Fitting a helical minibinder to the small subunit of acetolactate synthase

A binder at this site on the acetolactate synthase small subunit has to cover a nonpolar patch while accommodating the acidic and basic side chains around it. Burying hydrocarbon is generally favorable, but a charged group that loses its water needs a polar partner in return. The candidate here is an 81-residue helical minibinder. All structures and outcomes below are computed, so each verdict reflects a predicted interface and not a measured affinity.

Target sequence: METKQKTTVISALVENKPGVLHSVSNMFRRRGYNIESITVGHTEQKGITRMTIAVSGDERTLEQIEKQMNKLIDVVKVNTLEPETIVSRELALVKINVPDVKSRGDIINCVEVFRGRVVDVATESLMVEITGTSDKIDAFLNLMKTYGILEMARTGLTALARGVKSIRIDE

Starting binder: GLKKLLKDTVQIVKDKIDDMIDYIKTFIRVVKNLKKAYSDKKLLATILKYVTLAFKLELKDKLKDIKFTIKDFFKEAKKFS

Predicted starting complex, target first:
């Protein structure tokens, strides 16, 4: 019986300065943390970037990551997000091999259940936009292996807590 | 007040349930179509495995949204007592 490490989402507000991503990634590299994804983007607060980090590890490892991130000068606020209290999403673009009309129809039917969007149609391919949790995207990718994946790009997770409560600098 | 909060919450939940029912109908139709399209039982099983997993994940997410909506109503309703 193999015990699987839990994937945890950490949200960090950082200053939008050159070198901040390097500082964070270097800290992770030196300590050997297992990063599944890092998603970076501007926030509603001027000069502030949000890093959403999906990491696997035990509780001790996660505690250390939070502590070490807080020591970085340009990291303003770090929160470990509780799975039951957040909405998390990832976007993937998947280009799928479509050798015939039957396959095209079947793929489109599957895409409908995944609530995806066909964003490009070509003679022997479809491109599908799919959003959701990592499990949902993984399921879609596994299904599309049956037809053949020509190429795929996924963004990594982004996440926010449900409700009016917000993570802000002045908190 | 409280009467409007309840009315708005009920409408939101009703809309979410209607959306969920429409999604269930879509899933049933897609499964039916796939069963007709594939005679290879092993291939069909693989396809249905992942289609069904997607359906379960989407329903779980929709139910979580409904649960939160109801929880938020009770939290806000306390402000009127």
């Amino acid at each position: 019986m193999e015990t699987k490490q839990k994937t945890t989402v950490i949200s960090a507000l950082v200053e939008n300065k050159p070198g901040v991503l390097h500082s964070v990634s270097n800290m992770f590299r030196r300590r050997g943390y297992n990063i599944e994804s890092i998603t970076v983007g501007h926030t509603e607060q001027k000069g502030i970037t949000r890093m959403t980090i999906a990491v696997s590890g035990d509780e001790r490892t996660l505690e250390q990551i939070e502590k070490q991130m807080n020591k970085l000068i340009d990291v303003v606020k770090v929160n470990t997000l509780e799975p039951e209290t957040i909405v998390s999403r990832e976007l993937a673009l998947v280009k799928i091999n479509v050798p015939d009309v039957k396959s095209r129809g079947d793929i489109i039917n599957c895409v409908e259940v995944f609530r995806g969007r066909v964003v490009d149609v070509a003679t022997e391919s479809l491109m599908v936009e799919i959003t959701g949790t990592s499990d949902k995207i993984d399921a879609f990718l596994n299904l599309m292996k049956t037809y053949g994946i020509l190429e795929m790009a996924r963004t990594g997770l982004t996440a926010l807590a449900r409700g009016v409560k917000s993570i802000r600098i002045d908190e | 007040g409280l009467k409007k909060l309840l009315k708005d919450t009920v409408q939101i939940v009703k809309d979410k349930i209607d959306d969920m029912i429409d999604y269930i109908k879509t899933f049933i139709r897609v499964v039916k179509n796939l069963k007709k399209a594939y005679s290879d039982k092993k291939l069909l099983a693989t396809i249905l495995k992942y289609v069904t997993l997607a359906f379960k994940l989407e329903l779980k997410d929709k139910l979580k949204d409904i649960k939160f909506t109801i929880k938020d109503f009770f939290k806000e309703a306390k402000k009127f007592s």

Two target helices supply the nonpolar residues Cys110, Val113, Phe114, Ala139 and Leu143. The binder's first helix and the loop after it run along the target from Arg115 to Lys102, while its second helix crosses the patch and reaches Arg89 and Arg162. Every swap is in the binder, and every residue numbered above 81 belongs to the target. Each mutant is compared with the template, the best design so far.

The first mutant has tryptophan in place of Arg29 and threonine in place of Ala37, both in the first helix. Arg29 forms a salt bridge with target Glu112, and the backbone of Ala37 hydrogen-bonds to Lys102. Computed binding goes down sharply, and the starting design remains the template. The model cannot place this mutant reliably. Loss of the charge pair is a plausible cause, although branched threonine may also sit badly in the helix.

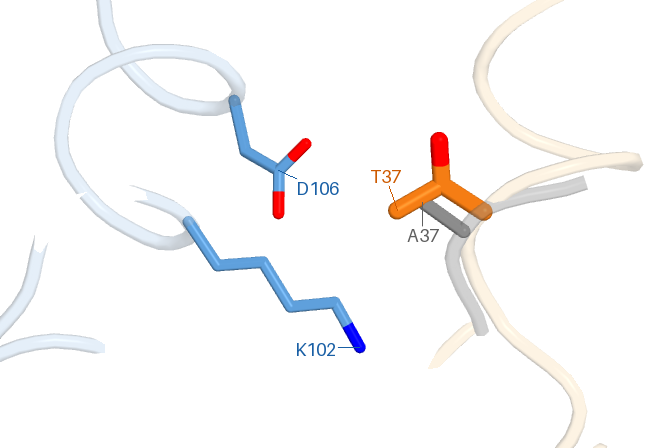
Threonine in place of Ala37 near target Lys102 and Asp106, with the old side chain gray, the new one orange and target residues blue. Only one of the repeated predictions is pictured each time, with dashes for its possible hydrogen bonds; the description keeps to bonds found in a majority of the models.

In the second helix, the next mutant puts isoleucine in place of Thr46, alanine in place of Phe55 and asparagine in place of Asp65. The first two old residues graze target Thr146 and Val113, respectively, and Asp65 pairs with Arg162. Predicted affinity rises, and all three swaps enter the template. Ile46 and Ala55 remain marginal contacts, while Asn65 holds Arg162 through a hydrogen bond. Trading a salt bridge for a neutral bond does not obviously explain the gain.

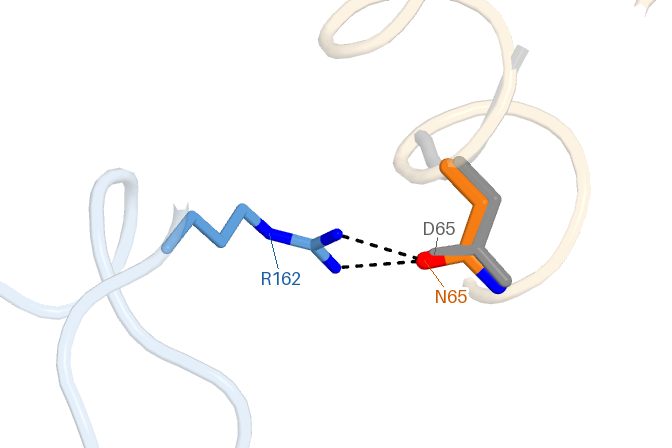
Asparagine in place of Asp65, beside target Arg162.

Glutamate in place of Asp61 is then combined with aspartate in place of Asn65 and lysine in place of Glu76. Asp61 bridges to target Arg89, Asn65 bonds to Arg162, and Glu76 has no lasting target contact. This is a much poorer predicted binder and is set aside. Glu61 keeps the bridge and also touches Thr133, Asp65 regains its bridge, and Lys76 stays unengaged. The contacts leave the drop unexplained, a reminder that more salt bridges need not mean a better design.

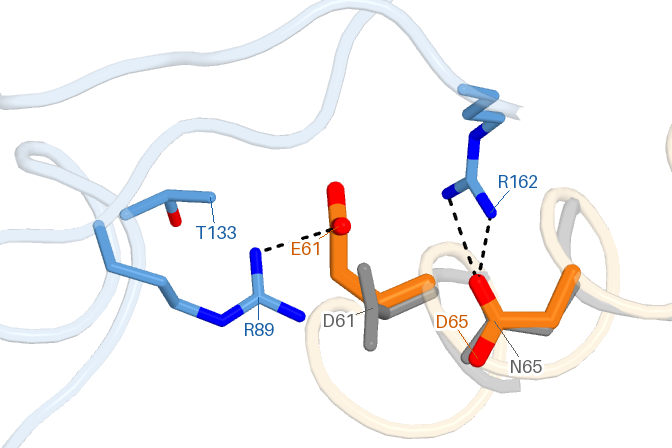
Glutamate in place of Asp61 and aspartate in place of Asn65, with target Arg89, Thr133 and Arg162.

Another mutant carries aspartate in place of Phe27 and arginine in place of Lys64. In the template, Phe27 only brushes target Val113, as Lys64 does Pro83, Glu84 and Arg162. By the model, the mutant is far less likely to bind, and neither swap is kept. No dependable bound arrangement emerges. Exchanging an aromatic ring for a charge may disturb the binder's own packing or bring an acid too near the nonpolar patch.

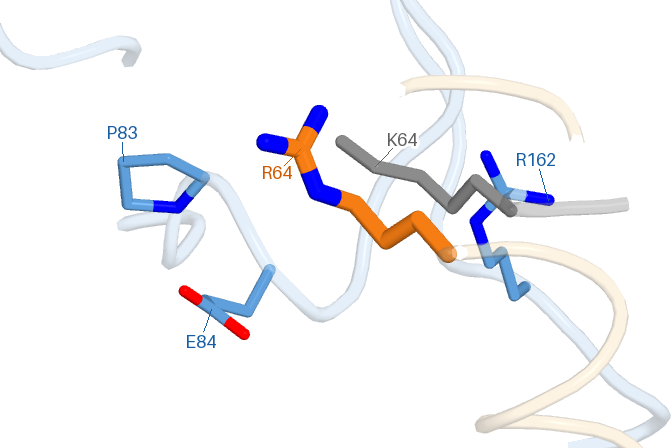
Arginine in place of Lys64, near target Pro83, Glu84 and Arg162.

Threonine in place of both Arg29 and Lys64 comes next, with tyrosine in place of Phe68. Arg29 pairs with target Glu112, Lys64 lies at the fringe, and Phe68 rests on the loop residues Arg162 and Gly163. Predicted affinity falls, so the template stands. Thr29 has no steady partner and Thr64 just reaches Arg162. Tyr68 stays on Arg162 and bonds to the backbone of Glu84, but leaves Gly163. The new bond may be too little to repay the lost salt bridge and packing.

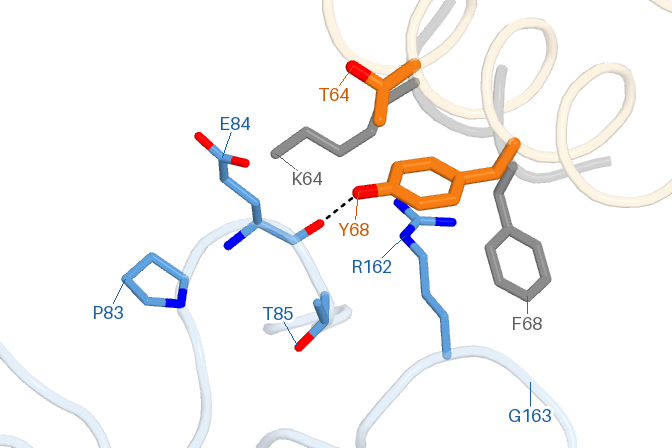
Tyrosine in place of Phe68 and threonine in place of Lys64, with target Pro83, Glu84, Arg162 and Gly163.

The following mutant has leucine in place of both Ile46 and Ala55, and glycine in place of Leu57. Of the old residues only Leu57 makes substantial contact, lying against target Asp135 and Lys136. Computed binding goes down steeply, and the swaps are dropped. The model finds no convincing complex. Glycine is a reasonable suspect, since it removes a packing side chain and tends to loosen a helix, but it is not tested alone.

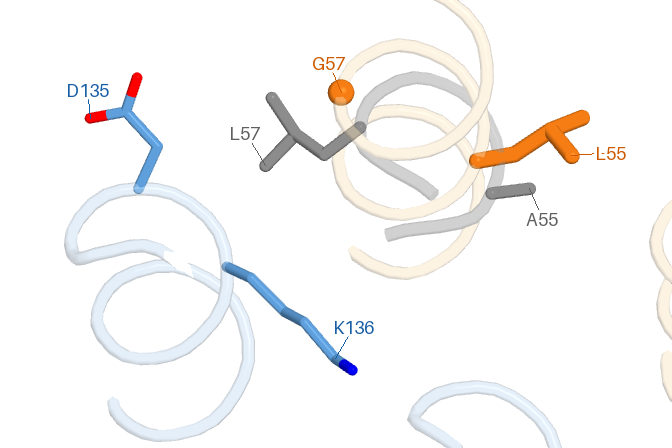
Glycine in place of Leu57 and leucine in place of Ala55, with target Asp135 and Lys136.

Where the first helix turns into the loop, a mutant takes serine in place of Ala37 and asparagine in place of Tyr38. Ala37 bonds through its backbone to target Lys102, while Tyr38 leans on Asp106 and hydrogen-bonds to it and to Tyr147. The result is a better predicted binder and becomes the template. Ser37 bonds to Asp106, and Asn38 to both Lys102 and Asp106. Nearby, binder Asn33 gains a bond to Asn109, and Leu34 settles against Asp106. Together, the small polar side chains seem to fit this charged edge more closely.

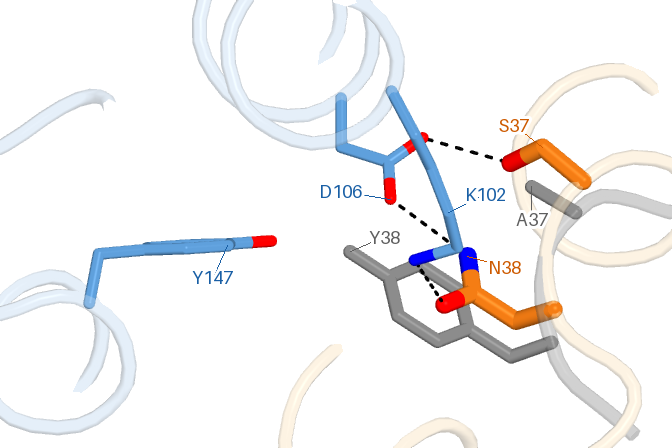
Asparagine in place of Tyr38 and serine in place of Ala37, with target Lys102, Asp106 and Tyr147.

Leucine in place of Val51 is next, along with lysine in place of both Leu53 and Glu76. Val51 sits on target Cys110 and Val113, Leu53 touches Ala139, and Glu76 has no regular partner on the target. Predicted affinity is essentially unchanged, and the template is retained. Leu51 additionally reaches Phe114, Lys53 still meets Ala139, and Lys76 remains free. Binder Val30 gains contact with Glu112 as Leu34 loses Cys110, so small gains and losses may cancel.

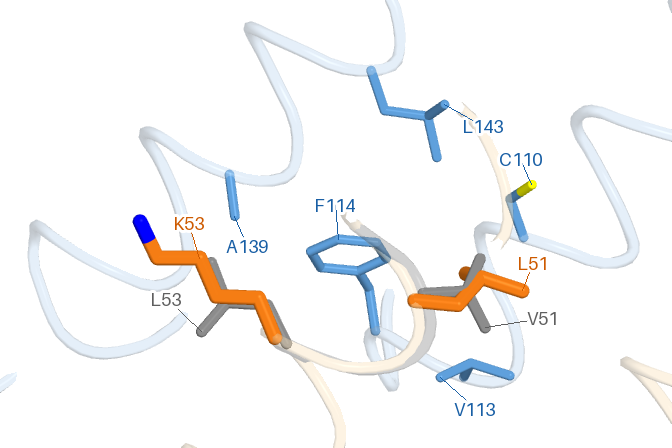
Leucine in place of Val51 and lysine in place of Leu53, with target Cys110, Val113, Phe114 and Ala139.

A further mutant has arginine in place of Asn38, tryptophan in place of Tyr50 and glutamine in place of Phe68. Asn38 bonds to target Lys102 and Asp106, Tyr50 covers Ala139, Asn142 and Leu143, and Phe68 covers Arg162 and Gly163. Predicted affinity falls a long way, and nothing is carried forward. Arg38 touches Lys102 and forms a salt bridge with Asp106, and Trp50 keeps tyrosine's partners. Gln68 loses Gly163, and binder Asn65 loses its bond to Arg162. A looser hold on that target loop may contribute.

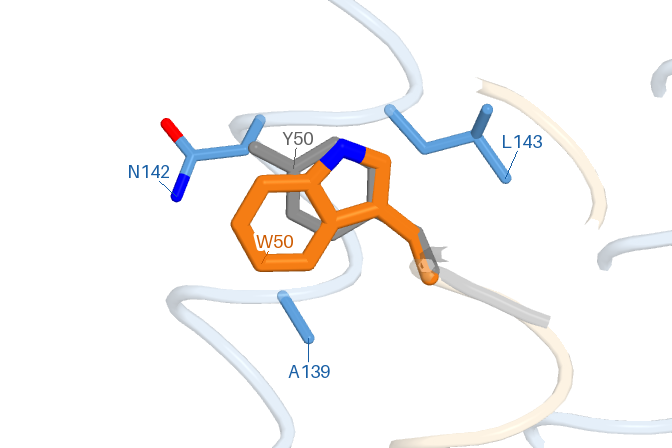
Tryptophan in place of Tyr50, against target Ala139, Asn142 and Leu143.

Tryptophan in place of Ile47 and tyrosine in place of Val51 accompany serine in place of Lys64. Ile47 contacts target Leu143, Val51 contacts Cys110 and Val113, and Lys64 is peripheral. The model rates this mutant much less likely to bind, and it is discarded. Trp47 spreads to Asp106 and Tyr147, Tyr51 adds Leu143, and Ser64 skims Arg162. On the binder's first helix, however, Phe27, Asn33 and Leu34 lose Val113, Asn109 and Asp106, respectively. The large rings may prop that helix away from the target.

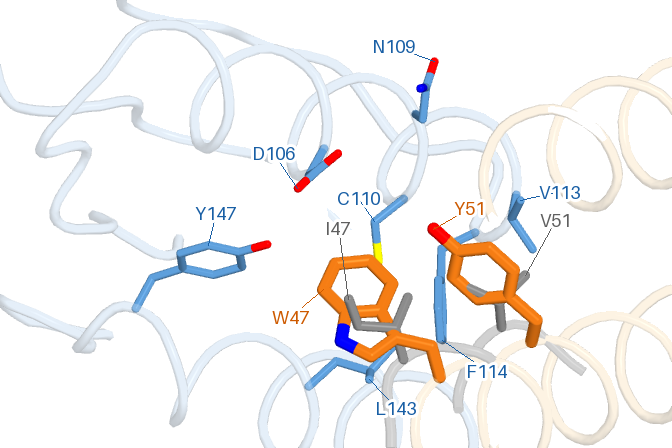
Tyrosine in place of Val51 and tryptophan in place of Ile47, with target Asp106, Cys110, Val113, Leu143 and Tyr147.

In the first helix, glutamate in place of Leu34 is paired with alanine in place of Ser37. Leu34 lies against target Asp106, Asn109 and Cys110, and Ser37 bonds to Asp106. Computed binding goes down heavily, leaving the template as it is. The mutant's placement is uncertain. A likely difficulty is that Asp106 would face another negative charge while losing a hydrogen-bond donor.

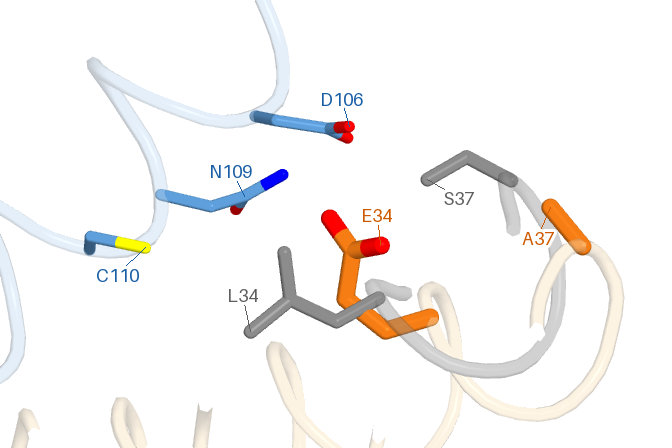
Glutamate in place of Leu34 and alanine in place of Ser37, overlaid on the template's pose beside target Asp106, Asn109 and Cys110.

The next mutant combines tryptophan in place of Tyr23, methionine in place of Tyr50 and glutamine in place of Asp61. Tyr23 presses on target Val113 and Arg115 and bonds to the Val113 backbone, Tyr50 spans Ala139, Asn142 and Leu143, and Asp61 pairs with Arg89. It is a far poorer predicted binder and is not adopted. With no trustworthy complex to inspect, the cause could be the missing hydroxyl at 23, the ring at 50, the charge at 61, or their combined loss.

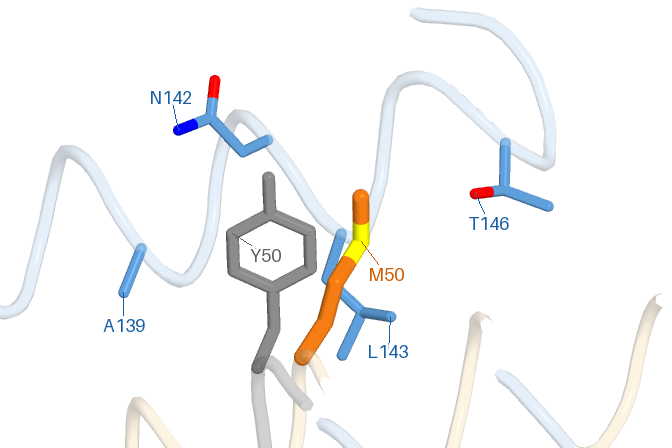
Methionine in place of Tyr50, with target Ala139, Asn142, Leu143 and Thr146.

Along the second helix come methionine in place of Val51, tyrosine in place of Leu57 and leucine in place of Phe68. Val51 meets target Cys110 and Val113, Leu57 meets Asp135 and Lys136, and Phe68 meets Arg162 and Gly163. Predicted affinity falls, and the template stays. Met51 and Tyr57 keep those partners, but Leu68 misses Gly163. Binder Asn33 and Asn65 lose their hydrogen bonds and Leu34 leaves Cys110, suggesting that the new shapes shift how the binder sits.

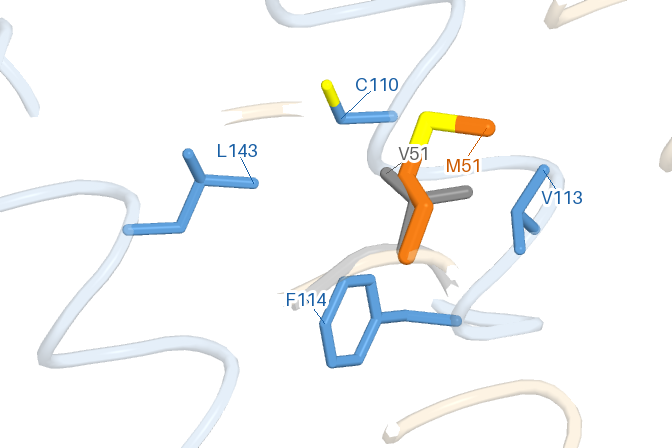
Methionine in place of Val51, among target Cys110, Val113, Phe114 and Leu143.

Serine in place of Val30 is joined by histidine in place of Tyr50 and aspartate in place of Phe68. Val30 touches target Asn109 and Val113, while the two rings cover the Leu143 helix and the Arg162 loop. Computed binding goes down markedly, and the mutant is left behind. Ser30 bonds to the Asn109 backbone but gives up Val113, and His50 loses Asn142. Asp68 bridges to Arg162, which no longer bonds to binder Asn65. The new polar links apparently cannot replace the lost packing.

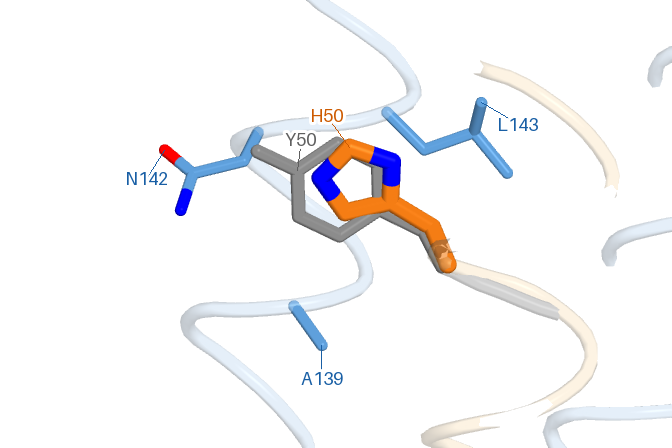
Histidine in place of Tyr50, with target Ala139, Asn142 and Leu143.

Another mutant has methionine in place of Tyr23, threonine in place of Asn38 and aspartate in place of Val51. Tyr23 engages target Val113 and Arg115, Asn38 bonds to Lys102 and Asp106, and Val51 covers Cys110 and Val113. Binding becomes far less likely by the model, and the swaps are rejected. No clear binding position is found. Burying an acid on the nonpolar patch is probably costly, though the other swaps also put hydrogen bonds at risk.

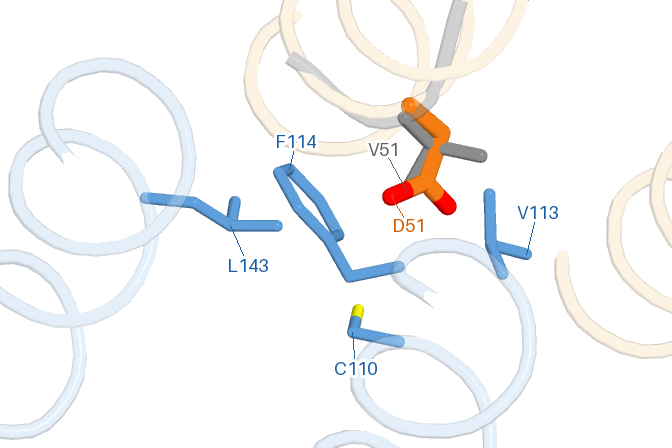
Aspartate in place of Val51, with target Cys110, Val113, Phe114 and Leu143.

Tyrosine in place of Lys16 and isoleucine in place of Lys35 come with leucine in place of Val51. Neither lysine touches the target consistently, whereas Val51 rests on Cys110 and Val113. Computed binding goes up, and all three swaps are kept. Tyr16 and Ile35 make no steady contact, and Leu51 again reaches Phe114, while binder Leu34 and Glu58 lose packing against Cys110 and Lys136, respectively. Fuller coverage of the patch may help, but the earlier mutant with Leu51 shows no net gain, so the accompanying swaps probably matter in one or both cases.

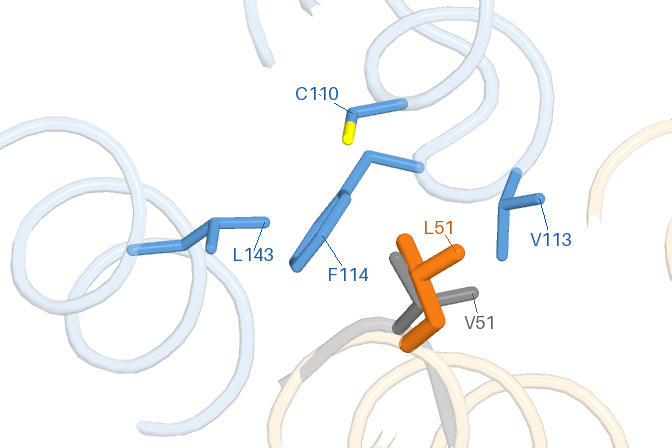
Leucine in place of Val51, with target Cys110, Val113, Phe114 and Leu143.

This mutant is the best design overall and a far better predicted binder than the start, with a confidently modelled interface. It carries Tyr16, Ile35, Ser37, Asn38, Ile46, Leu51, Ala55 and Asn65.

Final binder: GLKKLLKDTVQIVKDYIDDMIDYIKTFIRVVKNLIKSNSDKKLLAIILKYLTLAAKLELKDKLKNIKFTIKDFFKEAKKFS

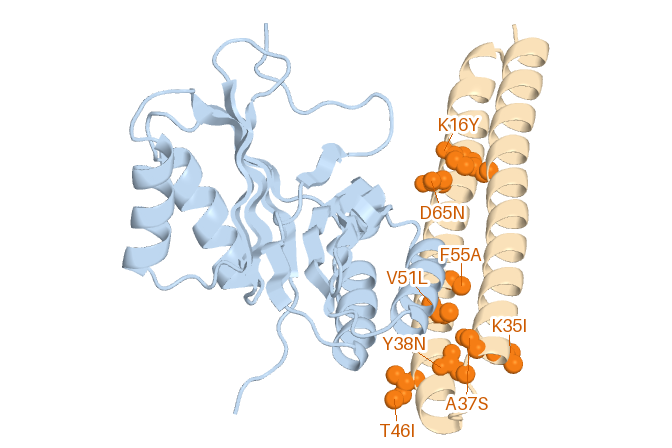
The whole final complex, with the target pale blue, the binder pale orange and side chains that differ from the start as orange spheres.

The predictions favor a binder that covers the target's nonpolar patch with small to medium aliphatic side chains: Val30 on Val113, Ile47 on Leu143, Ala54 on Phe114, and leucine or valine at 51 on Cys110 and Val113. Leu34 and Leu57 extend this packing, and aromatic rings flank it, with Tyr23 and Phe27 at Val113, Tyr50 at Leu143 and Phe68 on the Arg162 loop. At the rim, the favored design offers small hydrogen-bonding groups, with Asn33 facing Asn109, Ser37 and Asn38 facing Asp106, and Asn65 facing Arg162. It also keeps opposite charges paired: Arg29 with Glu112, Asp19 with Arg115, Glu58 with Arg115 and Lys136, and Asp61 with Arg89.

Because the swaps come in groups, each positional preference is an inference. Within that limit, the predictions argue against acids at binder positions 27, 34 and 51, large rings at 47 and 51 together, glycine at 57, and giving up established packing for an extra polar contact.